# Designing an antibody against a DUF4158 domain-containing protein from Nocardiopsaceae

Target sequence: MPRVLYMQDRRTRETWPFLTLHDDGSLTTDDAQMVKAVPRLRAKLGYSDERVFEYWKTKGNAYVRYFEA

Starting antibody Fv, numbered sequentially along each chain: VH: QVQLVQSGAEVKKPGSSVKVSCKASGGTSNDYVLSWVRQAPGQGLEWMGGIEVLPEIINYAQKFQGRVTITADESTSTAYMELSSLRSEDTAVYYCARDEGDDDDGNVYYDLALEIWGQGTTVTVSS VL: QSALTQPASVSASPGQSITISCTGTSSDNGGGLIVSWYQQHPGKAPKLLIFDNTKRPSGVSHRFSGSKSGNTASLTISGLQAEDEADYYCASADRRYHMVFGTGTKVTVL

This is the structural model for those sequences.
């Protein structure tokens, strides 16, 4: 089953898909900023796509949080 | 404690460019948000742009889009801001400032609140 | 982010309390205003006093407190001291990391 990391605006509570980890271990995104940033993050960290997905779950800020449903 | 040390004062002619550096020292994480903020003499603070270094997301204030370039070199712990096509109204003190974030139940997140500030770099644009 | 409006100046005598407002536009999409507050003495870099509307970083005096009601955030300085004479700025950002600073408030201790 694909795993999906969601992004939520903490002020409005609007929520939409952010990262998708597919059954084959590939990581995709429809977020325009992240299309370029995910490959750079993989290169900088030396992580697999699955490990990037798990790492991103630790990210967040006062205006946005990330969570897996 | 992290400290941000900026490059020295600059005197520039109109039409030229300036590149200000901001070097971090001390125990730093690899995850931070860094902003560039300027202040013209007698004026308020003005956000120019910022960078979240992982995954390297860069945003610019609309006013500076096309004239400002923000970069970071993680190997030297140094961020840069370059402002081109300088005008006299670009005379200001330029600050770098960072949000180290807070630990939230074992997660690191950012308040987008600028906790640590560099000392400022005065840029004077005159003929 | 739209402009954040602050009063241009506020003054009071030592020991008194003052409150500085920071008002965003009423066009917000129901999420409300989230601000940070900064103190700046002449010739110095700003210093963070309050984040997330109400939270104090380690080492900031409890005389500084933040609050929010609707589209207005407030910084309260209680027990005003001479050292509190400075400029004060609010700031806010959106979820895409675009920040805006308020217009600034000069605090004078009489």
């Amino acid at each position: 089953m694909p795993r999906v990391l969601y992004m939520q605006d903490r002020r409005t509570r609007e929520t939409w898909p952010f990262l998708t980890l597919h059954d084959d271990g590939s990581l995709t995104t429809d977020d325009a900023q992240m299309v370029k940033a995910v490959p750079r993050l993989r290169a900088k960290l030396g992580y697999s796509d699955e490990r990037v997905f798990e790492y991103w779950k630790t990210k967040g800020n006062a205006y946005v949080r990330y969570f897996e449903a | 404690q992290v400290q941000l040390v900026q490059s020295g004062a600059e005197v520039k002619k109109p039409g030229s460019s300036v590149k200000v550096s901001c070097k971090a020292s001390g125990g730093t994480s690899n995850d931070y948000v860094l902003s560039w903020v300027r202040q013209a003499p007698g004026q308020g603070l003005e956000w120019m742009g910022g960078i979240e270094v992982l995954p390297e997301i860069i945003n610019y204030a609309q006013k500076f889009q096309g004239r400002v370039t923000i970069t970071a070199d993680e190997s030297t712990s140094t961020a840069y801001m370059e402002l081109s096509s300088l005008r006299s109204e670009d005379t200001a003190v330029y600050y770098c400032a960072r949000d180290e974030g807070d630990d939230d139940d074992g997660n690191v997140y950012y308040d987008l609140a600028l906790e640590i500030w560099g000392q400022g770099t005065t840029v004077t644009v005159s003929s | 982010q739209s402009a954040l409006t602050q009063p241009a100046s506020v003054s009071a005598s030592p020991g008194q309390s003052i409150t500085i407002s920071c008002t965003g536009t009423s066009s917000d999409n129901g999420g409300g205003l989230i601000v940070s507050w900064y103190q700046q003495h002449p010739g110095k870099a700003p210093k963070l006093l309050i984040f997330d509307n109400t939270k104090r970083p380690s080492g900031v005096s409890h005389r500084f407190s933040g609050s929010k009601s609707g589209n207005t955030a407030s910084l309260t300085i209680s027990g005003l001291q001479a050292e509190d004479e400075a400029d004060y700025y609010c700031a806010s950002a959106d979820r895409r990391y675009h920040m805006v600073f308020g217009t600034g408030t000069k605090v004078t201790v009489l």

All structures and shifts in binding described here are computed, not measured.

## Heavy V to F at position 108; light G to N at position 31 and D to Q at position 94

What follows from replacing heavy V108, which shares a backbone hydrogen bond with target T58, and two light residues that graze target R11, T12 and Y63?

The candidate comes out behind in the prediction, so the starting design remains the incumbent. No reliable pose emerges, leaving the cause unclear.

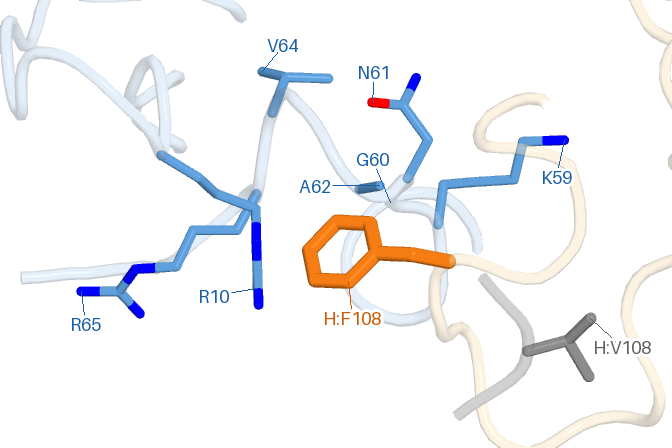
Heavy V to F at position 108, overlaid on the earlier pose near target K59, G60 and N61, with the old side chain gray, the new orange and target residues blue. Dashes in these pictures mark polar contacts in a single prediction; the text counts only contacts that most of the models share.

## Heavy I to L at position 57; light G to A at position 31

Heavy I57 in CDR-H2 brushes target Q33 and M34, and light G31 brushes target R11 and T12. Do such small changes matter?

The candidate is a far better predicted binder and becomes the incumbent. Heavy L57 nestles against target Q33, M34, A37 and W56, while light A31 makes no lasting contact. Leucine, branching farther from the backbone, may fit this largely nonpolar helical patch better, though neither change is tested alone.

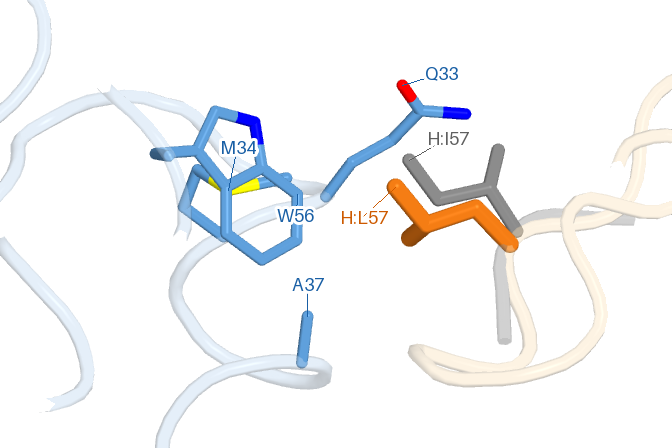
Heavy I to L at position 57, with target Q33, M34, A37 and W56.

## Light S to Y at position 92 and A to M at position 93

Light S92 skims target Y63, while light A93 rests against it and hydrogen-bonds through its backbone to Y63 and target R11. How do larger residues fare?

The candidate is less likely to bind, by the model. The pose shifts, light Y92 finds no stable partner, and light M93 keeps only the backbone bond to Y63. Space here may be tight.

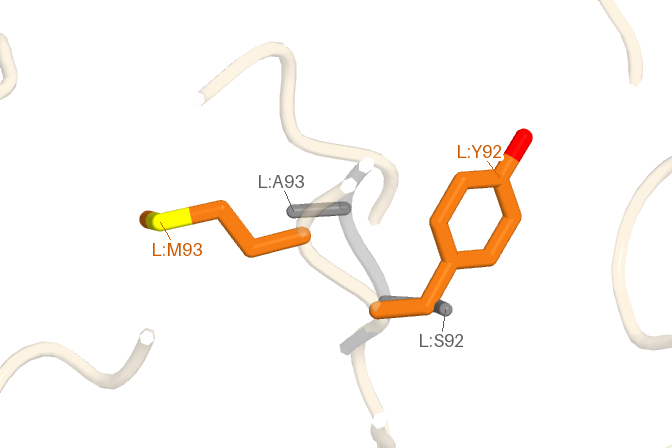
Light A to M at position 93 and S to Y at position 92, with the old binder overlaid on the new pose.

## Heavy G to D at position 106; light G to E at position 32 and Y to N at position 97

Heavy G106 has no steady partner, light G32 grazes target R11, and light Y97 grazes target N61 and V64. What do polar replacements bring?

This candidate comes out ahead in the prediction, and all three changes carry forward. Light E32 lies against R11 and forms backbone hydrogen bonds with it, while the other two make little or no contact. An acid plausibly suits this arginine-rich loop, but its contribution is not isolated.

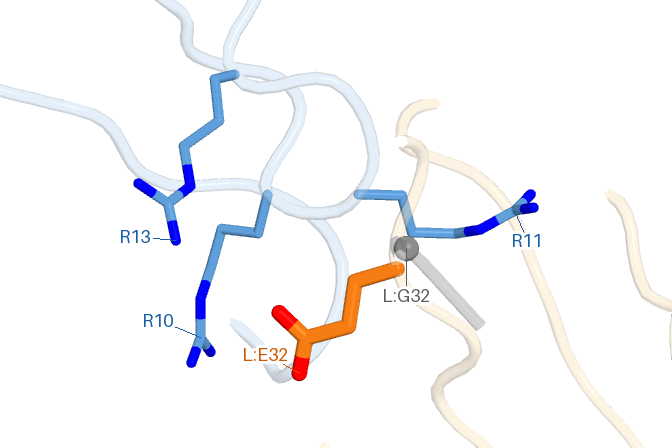
Light G to E at position 32, with target R10, R11 and R13.

## Heavy D to L at position 31; light D to V at position 52

Heavy D31 hydrogen-bonds to target Y55 and forms a salt bridge with target K59, while light D52 sits against target A62. Can hydrophobic residues stand in?

The result is a poorer predicted binder. Heavy L31 loses both partners, and light V52 only brushes A62. A carboxylate can pair with lysine and tyrosine as leucine cannot, which may explain the decline.

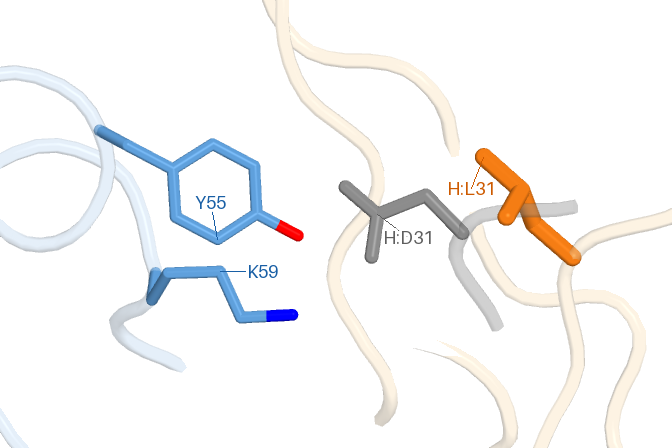
Heavy D to L at position 31, with target Y55 and K59.

## Heavy P to H at position 55; light A to L at position 91 and R to L at position 96

Heavy P55 leans on target L41 and W56, and light A91 skims target Y63. Light R96 bonds to target D31 and Q33. What happens when all three change?

In the prediction, the candidate falls behind. Heavy H55 gains hydrogen bonds to target R40 and Y55 but leaves L41, and light L91 still only skims Y63. Light L96 touches Q33 without either polar bond, a loss that may outweigh the gains.

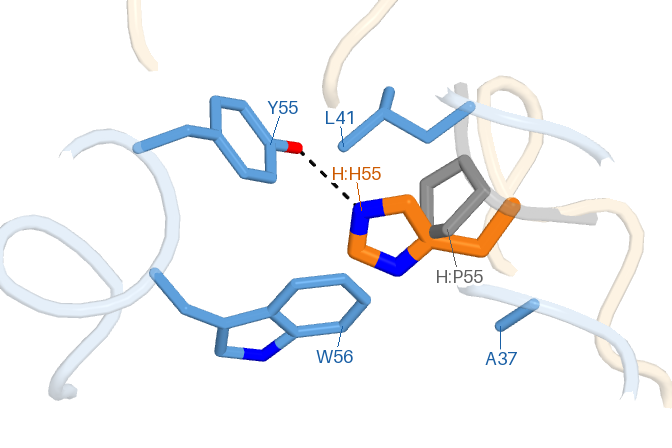
Heavy P to H at position 55, with target A37, L41, Y55 and W56.

## Heavy L to R at position 54 and E to L at position 56; light A to T at position 31

Heavy L54 contacts target K44, L45 and Y55, heavy E56 forms salt bridges with target R40 and K44, and light A31 now touches target R11. How does a more positive CDR-H2 do?

By the model, it is far less likely to bind. Heavy R54 and light T31 keep much the same packing, but heavy L56 cannot form salt bridges, and heavy D31 loses its bridge to target K59. Added positive charge probably suits this basic surface poorly.

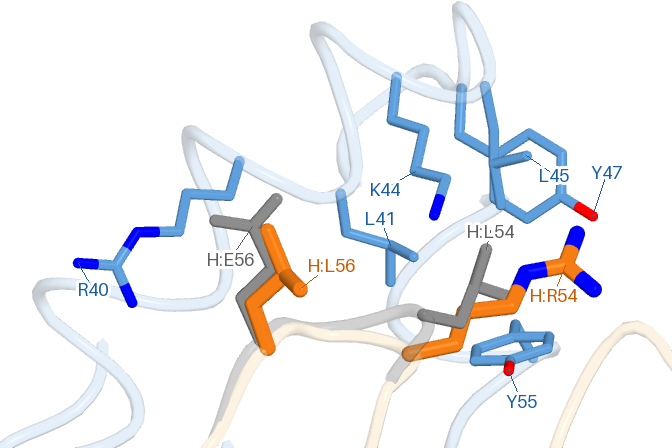
Heavy L to R at position 54 and E to L at position 56, with target R40, K44, L45 and Y55.

## Light G to D at position 30, V to I at position 35 and R to S at position 96

Light G30 and V35 lie at the fringe of target R11 and Y63, while light R96 holds target D31 and Q33. Where does this combination land?

It lands behind the incumbent in the prediction. Light D30 and I35 stay marginal, and light S96 has no lasting contact. Serine, short and uncharged, seems unable to replace arginine here.

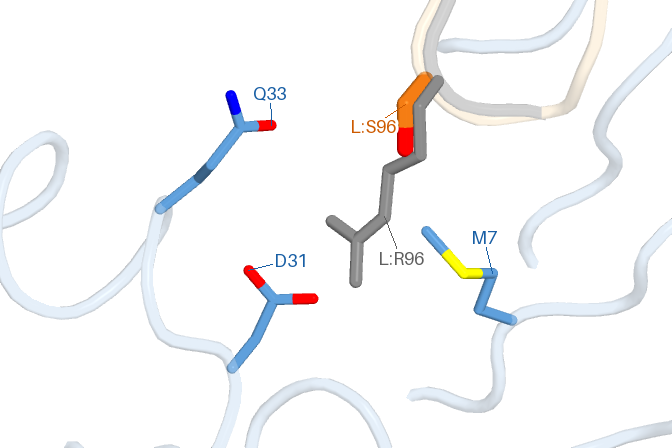
Light R to S at position 96, with target M7, D31 and Q33.

## Heavy L to F at position 57; light I to Y at position 34 and A to W at position 93

Heavy L57 meets target Q33, A37 and W56, light I34 meets target R11, A62 and Y63, and light A93 also meets Y63. What do aromatic rings do here?

They yield a far poorer predicted binder, with no dependable pose. Crowding at already occupied sites is plausible, but no single ring can be blamed.

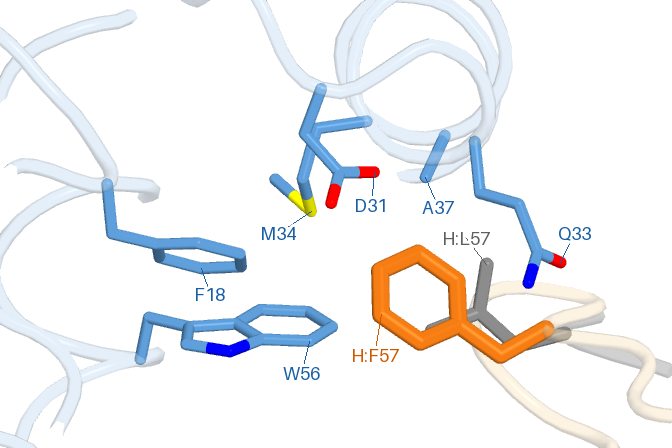
Heavy L to F at position 57, with target Q33, M34, A37 and W56.

## Heavy N to H at position 59; light S to V at position 92 and A to Y at position 93

Heavy N59 hydrogen-bonds to target Q33, light S92 grazes target Y63, and light A93 sits against it. How is this set received?

The candidate comes out far behind in the prediction, and the model cannot place it confidently. Enlarging light A93 has again accompanied a setback, suggesting limited room beside Y63.

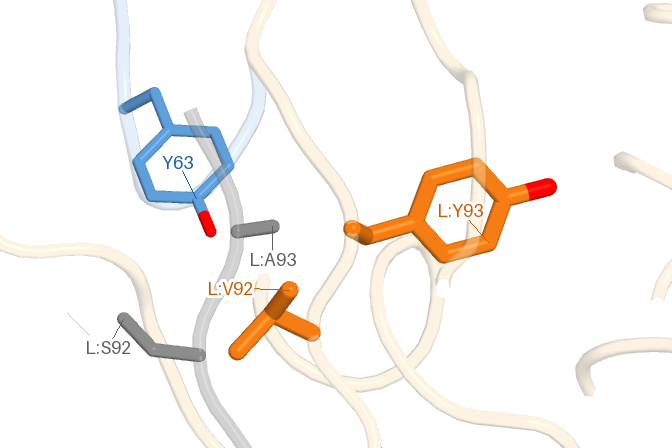
Light A to Y at position 93 and S to V at position 92, with target Y63.

## Heavy L to I at position 57; light A to G at position 31 and S to F at position 92

Heavy L57 covers target Q33, A37 and W56, light A31 touches target R11, and light S92 skims target Y63. What if the first two revert while the third grows?

Binding becomes far less likely, by the model. Heavy I57 loses Q33, and light G31 and F92 make only glancing contacts. This supports the value of the earlier pair of changes, although F92 may share the blame.

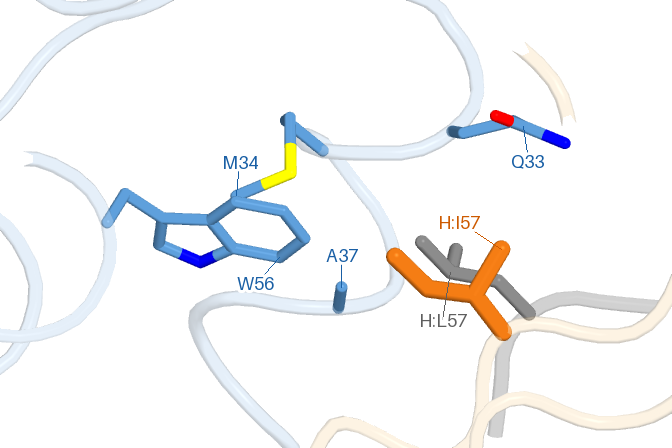
Heavy L to I at position 57, with target Q33, M34, A37 and W56.

## Heavy P to M at position 55 and E to W at position 56; light D to W at position 52

Heavy P55 touches target L41 and W56, heavy E56 pairs with target R40 and K44, and light D52 touches target A62. What does extra hydrophobic bulk achieve?

It gives a poorer predicted binder. Heavy M55 trades L41 for target A37, heavy W56 merely lies against R40, and light W52 adds target R10 and N61. The new packing may not repay removing two acids near basic residues.

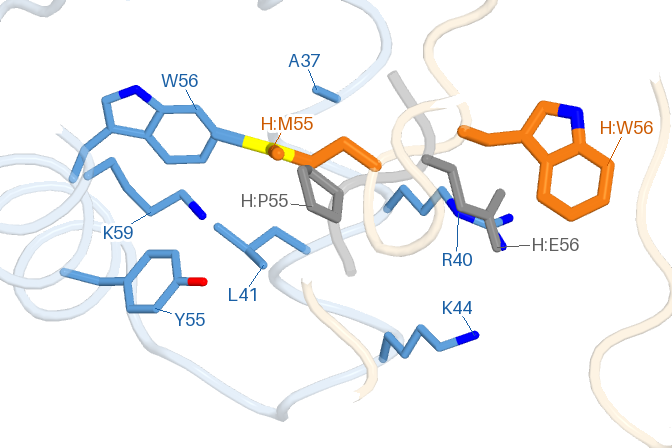
Heavy P to M at position 55 and E to W at position 56, with target A37, R40, L41, K44 and W56.

## Heavy L to D at position 54 and D to R at position 102; light A to P at position 31

Heavy L54 rests on target L45 and Y55, heavy D102 brushes target T58 and K59, and light A31 touches target R11. How does rearranging charge turn out?

The prediction puts this candidate far behind. Heavy D54 retains no packing, making just a backbone bond to K59, heavy R102 has no steady partner, and light P31 still touches R11. Both charged replacements of L54 have now accompanied large losses, suggesting a preference for a nonpolar residue.

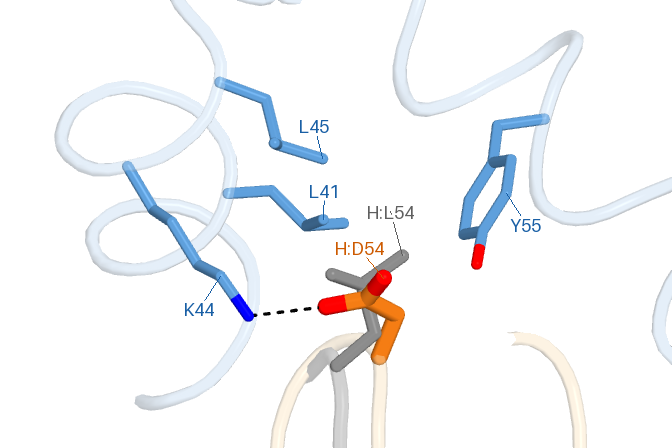
Heavy L to D at position 54, with target L41, K44, L45 and Y55.

## Heavy L to M at position 112; light A to P at position 91 and R to K at position 96

Heavy L112 lies against target N61 and Y63, light A91 grazes Y63, and light R96 bonds to target D31 and Q33. Are these residues interchangeable with their replacements?

The candidate is a much poorer predicted binder. Heavy M112 keeps both contacts, but light P91 and K96 have none that last. Lysine may lack the reach and bonding geometry of arginine, and proline could also distort CDR-L3.

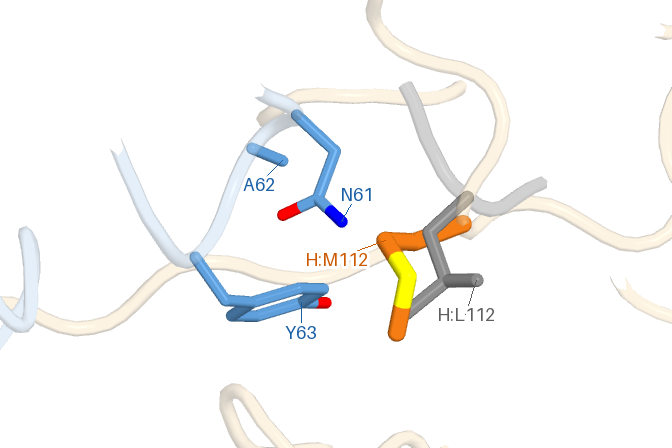
Heavy L to M at position 112, with target N61, A62 and Y63.

## Heavy D to M at position 31; light E to Q at position 32 and R to K at position 96

Heavy D31 engages target Y55 and K59, light E32 engages target R11, and light R96 engages target D31 and Q33. What comes of changing all three?

By the model, the candidate is much less likely to bind. Heavy M31 keeps only packing against Y55, light Q32 loses one hydrogen bond to R11, and light K96 again disengages. Losing two salt bridges is a likely cause.

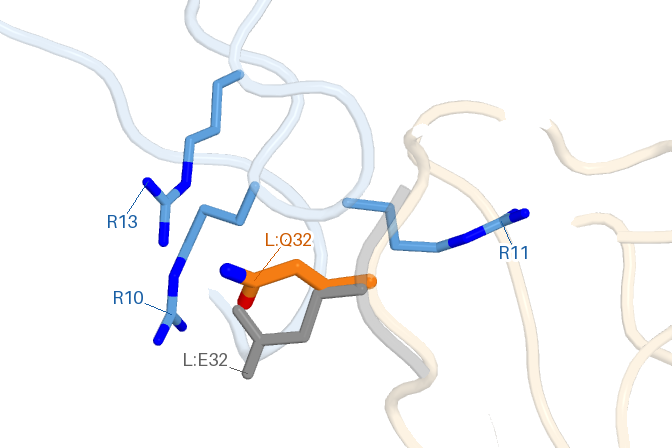
Light E to Q at position 32, with target R10, R11 and R13.

## Heavy E to M at position 52 and E to D at position 56; light R to H at position 95

Heavy E52 grazes target W56, and heavy E56 bridges to target R40 and K44. Light R95 lies across target M7, W16 and V64 and pairs with target D9. How does this trio compare?

It comes out ahead in the prediction and becomes the incumbent. Heavy M52 settles against W56 and target K59, while heavy D56 keeps only a backbone bond to R40. Light H95 preserves the packing and hydrogen-bonds to D9. Better nonpolar contact with W56 may contribute, and these particular salt bridges appear dispensable.

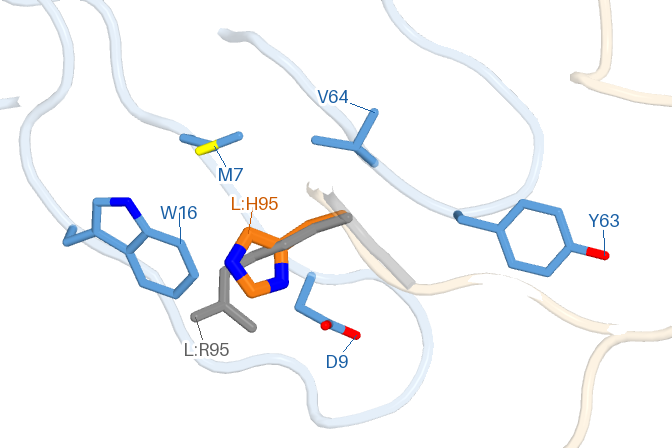
Light R to H at position 95, with target M7, D9, W16 and V64.

## Heavy D to G at position 31 and D to G at position 111; light R to K at position 96

Heavy D31 holds target Y55 and K59, heavy D111 skims target N61 to Y63, and light R96 contacts target M7, D31 and Q33. What is the effect of trimming them?

The candidate trails far behind in the prediction. Both glycines make only faint contact, and light K96 once more finds no stable partner. Losing the polar bonds of heavy D31 and light R96 probably matters most.

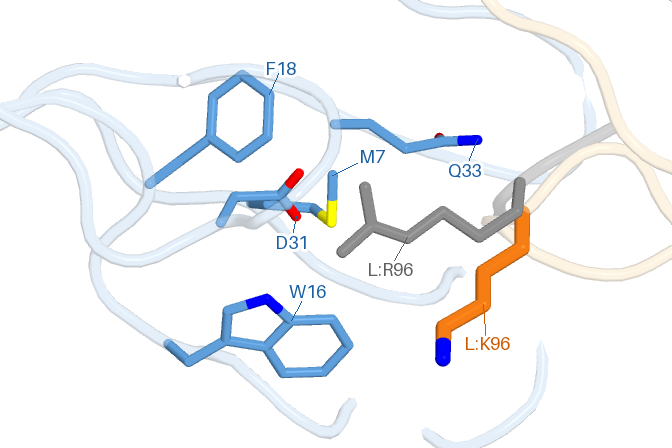
Light R to K at position 96, with target M7, D31 and Q33.

## What does this target want from a binder?

The best design is a far better predicted binder than the start, with a moderately confident interface. It carries new residues at heavy M52, D56, L57 and D106 and light A31, E32, H95 and N97.

Its sequence is: VH: QVQLVQSGAEVKKPGSSVKVSCKASGGTSNDYVLSWVRQAPGQGLEWMGGIMVLPDLINYAQKFQGRVTITADESTSTAYMELSSLRSEDTAVYYCARDEGDDDDDNVYYDLALEIWGQGTTVTVSS VL: QSALTQPASVSASPGQSITISCTGTSSDNGAELIVSWYQQHPGKAPKLLIFDNTKRPSGVSHRFSGSKSGNTASLTISGLQAEDEADYYCASADHRNHMVFGTGTKVTVL

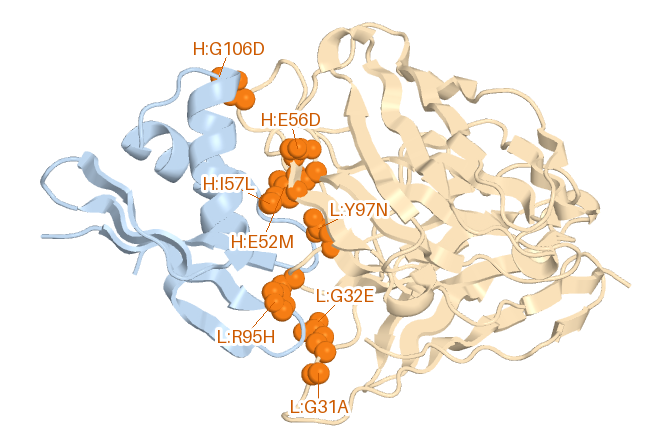
The final complex, with the target pale blue, the binder pale orange and changed side chains as orange spheres.

Since changes came in groups, preferences at single positions are inferences. The predictions favor a nonpolar CDR-H2, with heavy M52, L54, P55 and L57 covering target A37, L41, L45, Y55 and W56. Nearby, they favor acids facing basic residues: heavy D31 and D102 at target K59, and heavy D56 near target R40.

Around target Y63, they favor keeping heavy L112, light I34 and a small light A93. Light A31 and E32 suit the target's R11 to R13 stretch, and light H95 suits target D9 and W16. Light R96 appears to need arginine to hold target D31 and Q33.

The predictions disfavor bulk at light positions 92 and 93, charge at heavy position 54, loss of the acid at heavy position 31 or 56, and every replacement tried for light R96, even lysine.